The target is a HicB family antitoxin of a type II toxin-antitoxin system from Flavobacterium, possibly a single domain of it: MKIIKIIVEETKDGFTAYADNIEGIYAGGDTLQEVKQSVLNAIRLLKENNTPENVPDVLKGDYQITYS

The starting binder is a nanobody of 125 residues: QVQLVESGGGLVQTGGSLRLSCAASGRTFNIVGDGWFRQAPGKEREFVSSISWDGDKKFYANSVKGRFTISRDNAKNTVYLQMNSLKAEDTAVYYCAALILITDGGQWVKVVMYWGQGTQVTVSS

The predicted pose of the binder on its target:
Amino acid sequence: MKIIKIIVEETKDGFTAYADNIEGIYAGGDTLQEVKQSVLNAIRLLKENNTPENVPDVLKGDYQITYS
Amino acid sequence: QVQLVESGGGLVQTGGSLRLSCAASGRTFNIVGDGWFRQAPGKEREFVSSISWDGDKKFYANSVKGRFTISRDNAKNTVYLQMNSLKAEDTAVYYCAALILITDGGQWVKVVMYWGQGTQVTVSS
């Protein structure tokens, strides 16, 4: 099972997030819950809009998302 | 298939300015945004700036706010990054990116679909 590591940072205007081990996923929201929803949406969009060979390896099988 | 070609990098002294260009070609992109990222030696690639396809929404990393300005010319299918008051820490390979950019209230998503090959920016002190 692969782990997707999401780094969440608090800002003046809310929260931002990026994936530690996936380039090209960035998300934000006013609350932590909104950021988590945005992260799931970003992963879905990345998978839906890429050919299978371009999908990051961590997303090609079973994975678990961690937030830090 | 989209191709992104960066230009405008180079060597500049601290306090100087550079303007990066990113020309897009290939298939028509539907509603997507464009952005700039950079990678310094030994560091992860980091977000610098992005702009929505209509130019209404612009985003900047805190480290570049007030110094960098993103813009686009849709007639030329080109995105620009004006970099002023350059500092040594701005030294990096700068990458153009075509991305899905969605905003809804306070929530937003940026997903990079295509990367350019990068252009080197070196700021000497």
């Amino acid at each position: 099972m692969k782990i997707i590591k999401i780094i969440v940072e608090e800002t003046k205007d809310g929260f931002t997030a990026y994936a530690d081990n996936i380039e090209g996923i960035y998300a934000g929201g006013d609350t932590l819950q909104e950021v988590k929803q945005s992260v799931l949406n970003a992963i879905r969009l990345l998978k839906e809009n890429n050919t299978p060979e371009n999908v990051p390896d961590v997303l090609k099988g079973d994975y678990q998302i961690t937030y830090s | 298939q989209v191709q992104l070609v960066e230009s405008g990098g180079g060597l500049v002294q601290t306090g100087g300015s550079l303007r990066l260009s990113c020309a897009a070609s290939g298939r028509t992109f539907n509603i997507v945004g464009d952005g700039w990222f950079r990678q310094a030696p030994g560091k992860e690639r980091e977000f610098v700036s992005s702009i929505s396809w209509d130019g209404d929404k612009k985003f900047y990393a805190n480290s570049v706010k007030g110094r960098f300005t993103i813009s686009r010319d849709n007639a030329k299918n080109t995105v620009y990054l004006q970099m002023n008051s350059l500092k040594a820490e701005d030294t990096a390979v700068y990458y153009c990116a075509a991305l899905i950019l969605i905003t809804d209230g306070g929530q937003w998503v940026k997903v990079v679909m295509y990367w350019g090959q990068g252009t080197q920016v070196t700021v000497s002190s």

The site combines a target strand (I25 to G29), its flanking loops and a helix running through E34, S38, A42, L45 and N49. The binder's CDR3 lies along the strand, with W108, K110 and V112 pairing backbone to backbone with the target's G28, Y26 and G24. Between them, binder Q107, V109 and V111 face the helix. In the framework, F37 rests on target Y26 and R45 forms a salt bridge with target E23.

All structures and changes in binding described here are computed, and none is confirmed by measurement. Numbering is sequential along each chain and follows no antibody scheme. Each trial mutates the incumbent, the best binder so far, and is compared with it.

Problem 1. What does K110->R/V112->E in CDR3 do to the starting binder?

Solution. The pair is predicted to be strongly deleterious. K110 and V112 pair with the backbone of target Y26 and G24, whereas the mutant has no reliable placement. Glutamate is a poorer strand former than valine and may be repelled by target E23, but either mutation could be responsible.

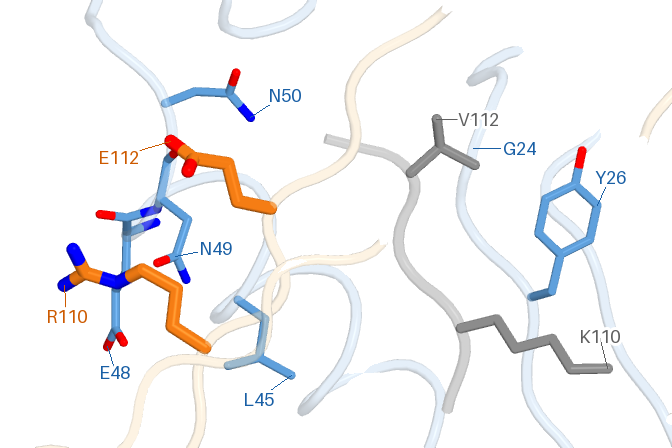
K110->R/V112->E laid onto the incumbent's pose near target G24 and Y26, with old side chains gray, new ones orange and target residues blue. Only one of the repeated predictions is pictured each time, with dashes for its possible hydrogen bonds; the text counts only contacts that most of the models share.

Problem 2. How does G106->N/V111->Q, also in CDR3, compare?

Solution. The prediction is strongly deleterious, and the complex becomes uncertain. G106 only grazes target G28, G29 and D30, while V111 sits against target A42 and L46. A polar amide probably suits that nonpolar patch poorly, though it is not tested alone.

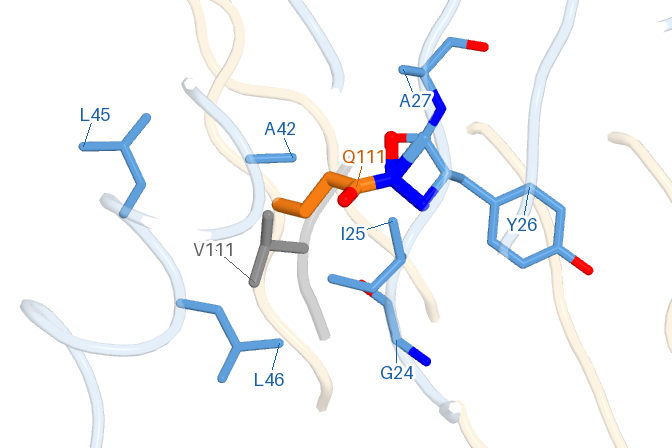
V111->Q with target I25, A27, A42 and L46.

Problem 3. What follows from the neighbouring mutations G106->E/Q107->K?

Solution. They are predicted to be strongly deleterious, leaving no dependable binding mode. Q107 hydrogen bonds to target S38 and the backbone of target E34, an arrangement lysine may not reproduce. Glutamate at 106 would also bring negative charge near target D30.

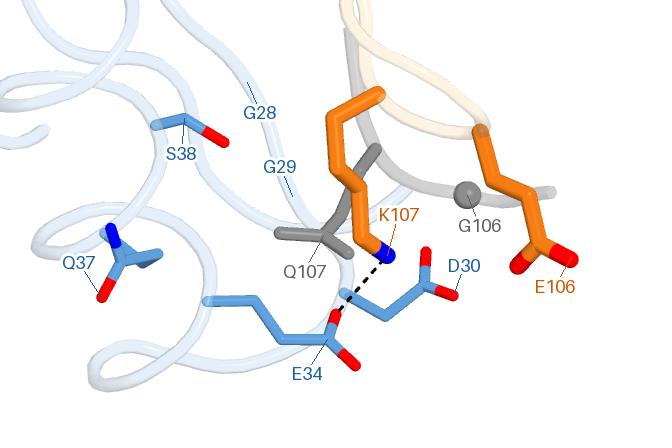
G106->E/Q107->K with target D30, E34, Q37 and S38.

Problem 4. How does the binder fare with G106->S/Q107->R/V109->L/V111->L?

Solution. A strongly deleterious effect is predicted, with no convincing complex. The set removes Q107's amide and lengthens the valines that fit against target S38, A42 and L46. Leucines might crowd the helix, but the mutations cannot be judged separately.

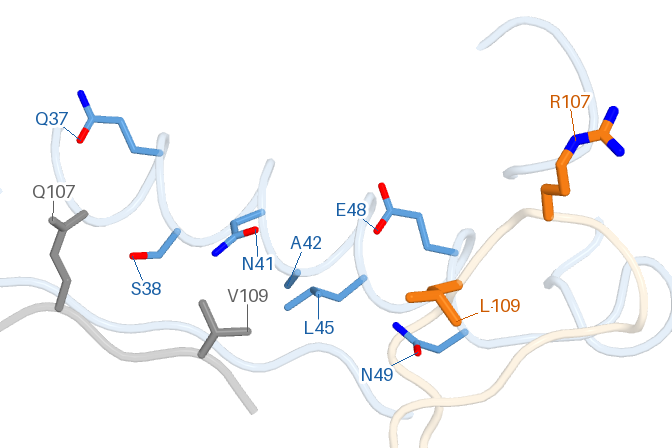
Q107->R/V109->L laid onto the incumbent's pose near target Q37, S38, N41 and A42.

Problem 5. What is the effect of I102->V/G106->Y in CDR3?

Solution. This trial is predicted to be strongly deleterious, and the binder cannot be placed with confidence. I102 only brushes target L45, and G106 hardly meets the target, so the old contacts do not explain the result. The starting binder remains the incumbent.

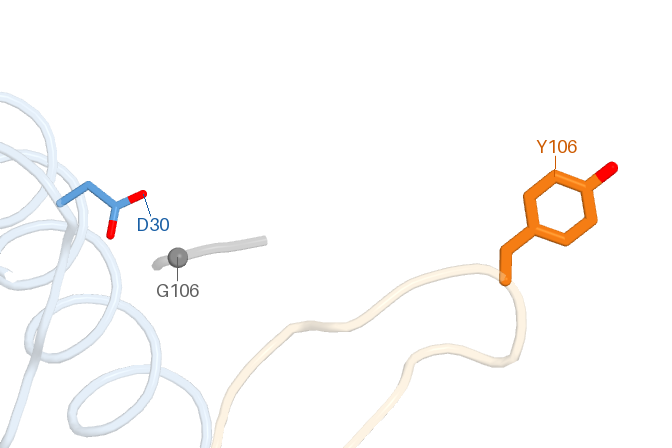
G106->Y laid onto the incumbent's pose near target D30.

Problem 6. What happens with K57->H/K110->L, in CDR2 and CDR3 respectively?

Solution. The pair is predicted to be beneficial and becomes the incumbent. L110 keeps lysine's backbone pairing and packing with target Y26, and an uncharged side chain plausibly suits that ring better. Position 57 has no stable contact before or after, though its contribution cannot be excluded. Binder F47 now meets target Y26, binder K65 forms a salt bridge with target D13, and I102 settles on target L45. W108 loses touch with target T16.

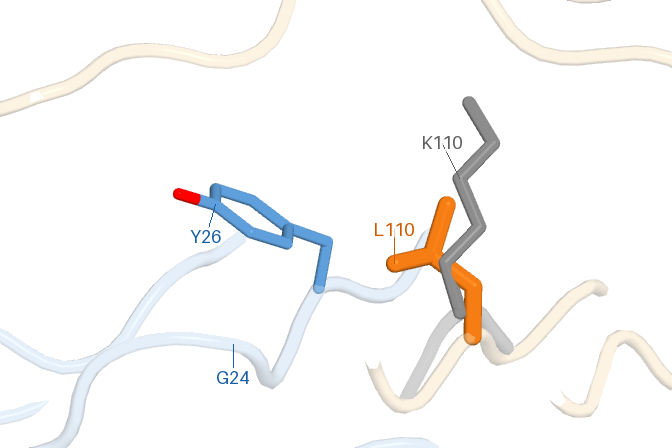
K110->L with target G24 and Y26.

Problem 7. How does the incumbent respond to L99->I/Q107->L in CDR3?

Solution. The response is predicted to be strongly deleterious. L107 lies against target E34 and S38 but cannot make glutamine's hydrogen bonds, the likeliest cost, and W108's return to target T16 does not compensate. Position 99 stays off the target but could influence loop shape.

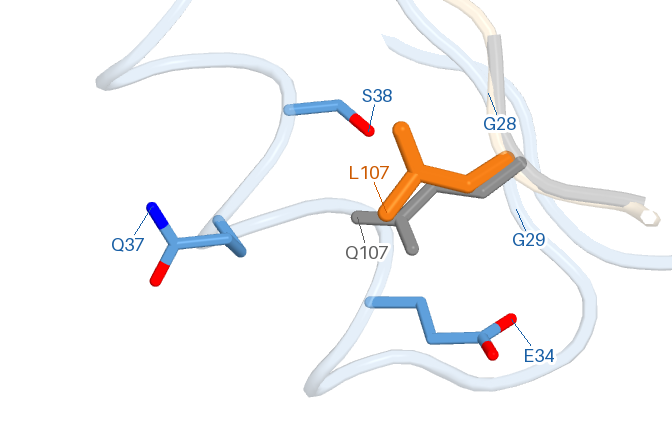
Q107->L with target E34, Q37 and S38.

Problem 8. What comes of I100->T/W108->D/V109->I/V111->P, all in CDR3?

Solution. Together they are predicted to be strongly deleterious, and no trustworthy pose emerges. Aspartate removes the large ring that covers target Y26, A27 and G28, and proline could distort the paired strand. The residues touching target N49 (from 100) and S38 and A42 (from 109) change too, so no single cause stands out.

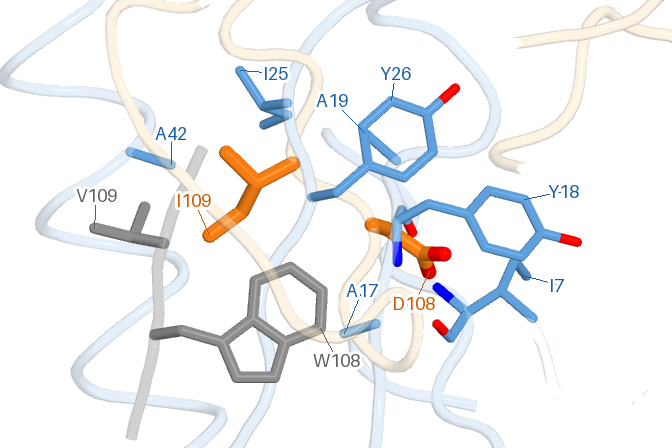
W108->D/V109->I laid onto the incumbent's pose near target Y18, I25, Y26 and A42.

Problem 9. How does K58->T/I102->E/G106->S/V109->T, spanning CDR2 and CDR3, compare?

Solution. The set is predicted to be beneficial, and all of it is carried forward. Threonine resembles valine in shape but has a hydroxyl, so T109 keeps the packing on target S38 and A42, reaches N41, and hydrogen bonds to the side chain and backbone of S38. E102 stays on target L45 and adds a salt bridge with target R44. V111 also gains target L45. Position 58 remains off the interface and 106 at its edge, so the new polar contacts are a plausible, unseparated explanation.

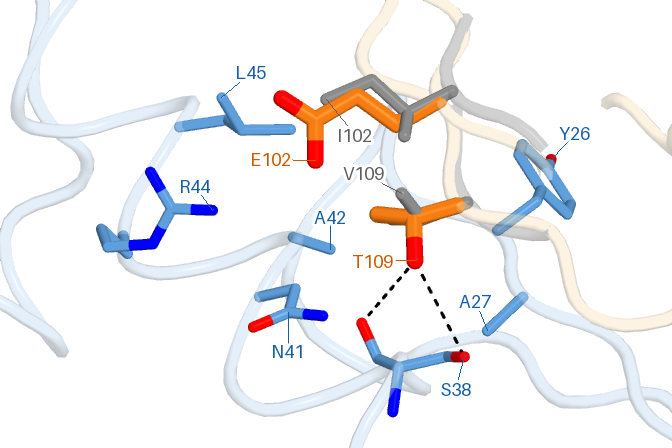
I102->E/V109->T with target S38, N41, A42, R44 and L45.

Problem 10. What does E102->F/S106->G/V112->Y/M113->L do in CDR3?

Solution. It is predicted to be strongly deleterious. F102 still touches target L45 but gives up the bridge to R44, while 106 remains peripheral. Y112 keeps its pairing with target G24, and L113 adds target L45 and N50 to the N49 contact. However, the binder shifts: its F37 moves from target Y26 to E23, its R45 loses target E23, and its N30 loses a hydrogen bond to target N49. New contacts from binder Y114 and W115 evidently do not make up for this.

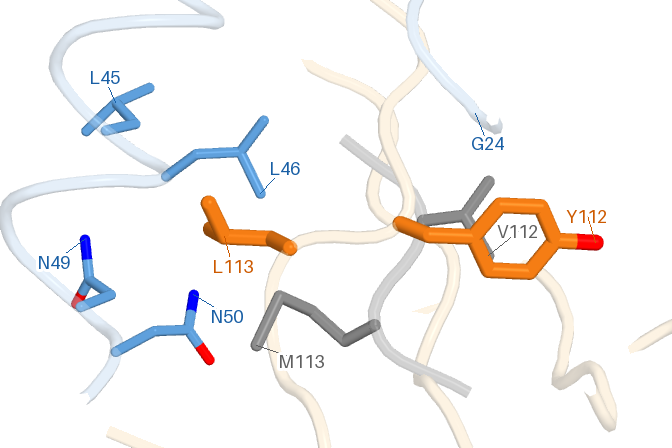
V112->Y/M113->L with target G24, L45, N49 and N50.

Problem 11. What is the effect of restoring starting residues with S106->G/T109->V?

Solution. The reversion is predicted to be deleterious. V109 still fits against target S38 and A42 but loses the hydrogen bonds to S38 and the contact with N41. E102's bridge to target R44 also goes, while W108 regains target T16. Since 106 merely skims the target either way, the missing hydroxyl at 109 is the likelier cause.

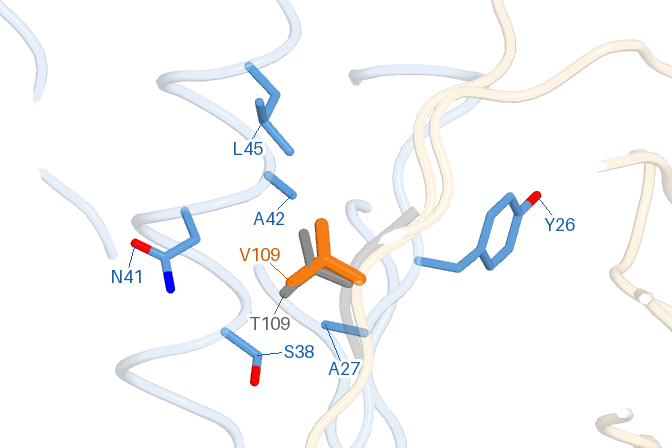
T109->V with target S38, N41 and A42.

Problem 12. How does S106->I/L110->P fare in CDR3?

Solution. A strongly deleterious result is predicted, with no well-defined complex. L110 pairs with the backbone of target Y26, and proline lacks the backbone NH used in strand pairing. That is a reasonable explanation, although isoleucine at 106 may contribute.

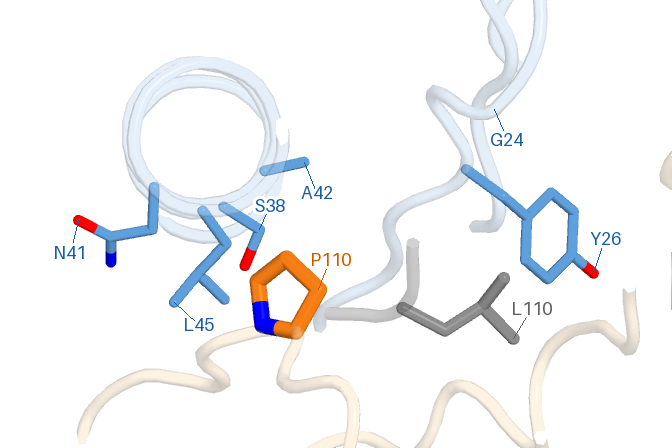
L110->P with target G24, Y26, S38 and A42.

Problem 13. What follows from E102->K/S106->V/L110->G/V111->L in CDR3?

Solution. This combination is predicted to be strongly deleterious and leaves the pose unresolved. Lysine puts positive charge near target R44, glycine removes the side chain lying on target Y26, and leucine alters the fit against target A42, L45 and L46. Any of the mutations could matter.

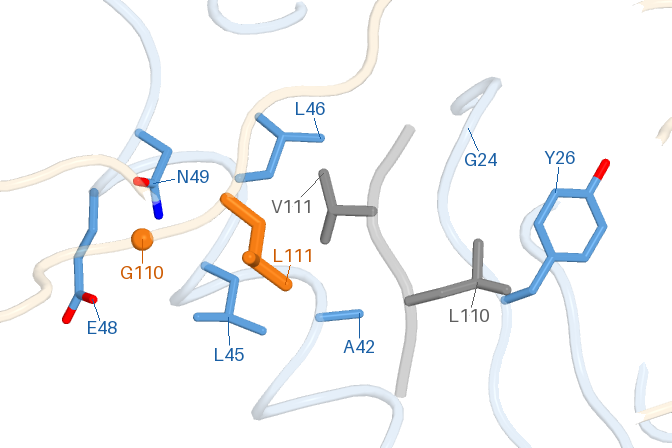
L110->G/V111->L laid onto the incumbent's pose near target Y26, A42, L45 and L46.

Problem 14. What happens with T109->V/V112->F in CDR3?

Solution. The pair is predicted to be strongly deleterious. V109 again loses the hydrogen bonds to target S38. F112 keeps its pairing with target G24, yet binder F37, R45 and N30 lose the same contacts as in trial 10, despite a new hydrogen bond from S106 to target D30. Both trials put a ring at 112, suggesting that bulk there displaces the framework.

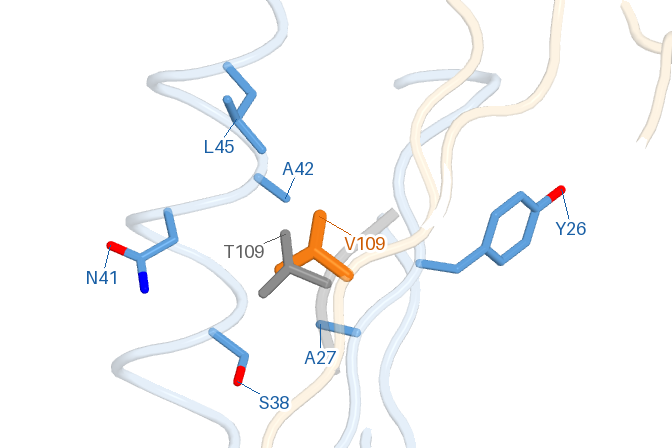
T109->V with target S38, N41, A42 and L45.

Problem 15. How does S106->Y/L110->F/V111->I/V112->Y in CDR3 compare?

Solution. The prediction is strongly deleterious, without a credible placement. Every side chain grows, including those against target Y26, G24 and the patch around A42. Crowding is plausible, particularly at 112, but it remains an inference.

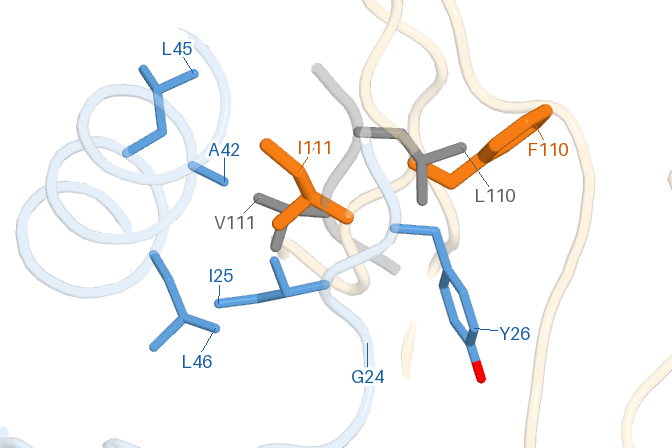
L110->F/V111->I with target Y26, A42, L45 and L46.

Problem 16. What does Q107->M/T109->V do in CDR3?

Solution. It is predicted to be deleterious. M107 lies against target E34 and Q37, and V109 against target S38, N41 and A42, but their predecessors' hydrogen bonds are gone. S106 picks up contacts with target D30 and E34, apparently not enough to compensate. The incumbent is still the design from trial 9.

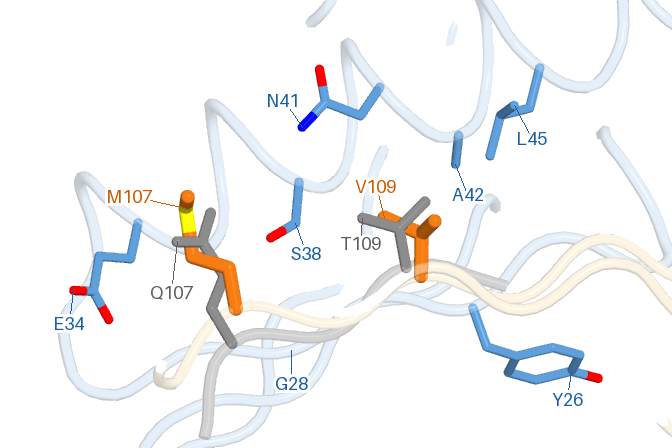
Q107->M/T109->V with target E34, S38, N41 and A42.

Problem 17. What comes of I31->R/S106->R, in CDR1 and CDR3 respectively?

Solution. These mutations are predicted to be beneficial, and both are kept. Where serine only skims the target, the long, positive R106 reaches target D30 and forms a salt bridge. Position 31 has no lasting contact in either form, so R106 is the likelier contributor, though it is not isolated. E102 trades its bridge to target R44 for a hydrogen bond to N41. T109 loses its bond to the backbone of target S38, and binder N30 its bond to target N49.

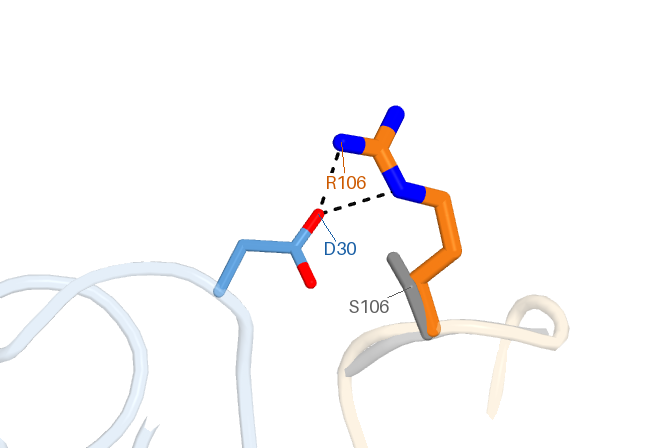
S106->R with target D30.

The best design combines trials 6, 9 and 17. It has a confidently modelled interface and is predicted to be a large improvement on the start: QVQLVESGGGLVQTGGSLRLSCAASGRTFNRVGDGWFRQAPGKEREFVSSISWDGDHTFYANSVKGRFTISRDNAKNTVYLQMNSLKAEDTAVYYCAALILETDGRQWTLVVMYWGQGTQVTVSS

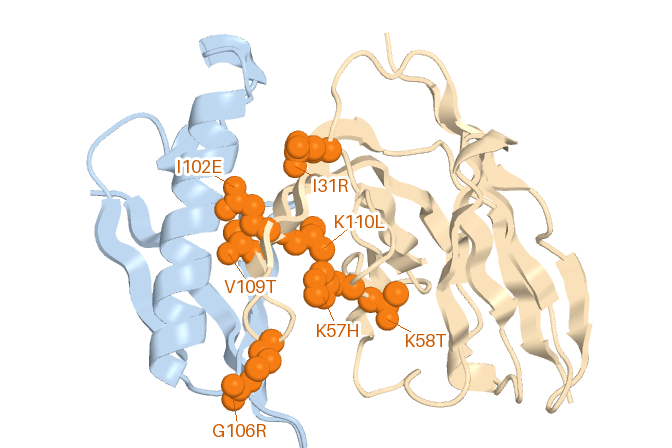
The final complex, with the target pale blue, the binder pale orange and side chains that differ from the start as orange spheres.

The predictions favor a CDR3 that pairs with the target's strand through positions 108, 110 and 112. That means tryptophan over target Y26 to G28, leucine against target Y26 and a compact valine at target G24. Binder F37 and F47 add packing on target Y26, while binder R45 and K65 meet the target's acidic E23 and D13.

Facing the helix, the predictions favor glutamine at 107 and threonine at 109 for hydrogen bonds around target S38, and valine at 111 for the nonpolar A42, L45 and L46. At the edges they favor arginine at 106 beside target D30 and glutamate at 102 near target N41 and R44.

They disfavor proline in the paired strand, rings or negative charge at 112, replacing the valine at 111, and losing the hydrogen-bonding groups at 107 and 109. Because every trial combines mutations, each preference for a single position is an inference.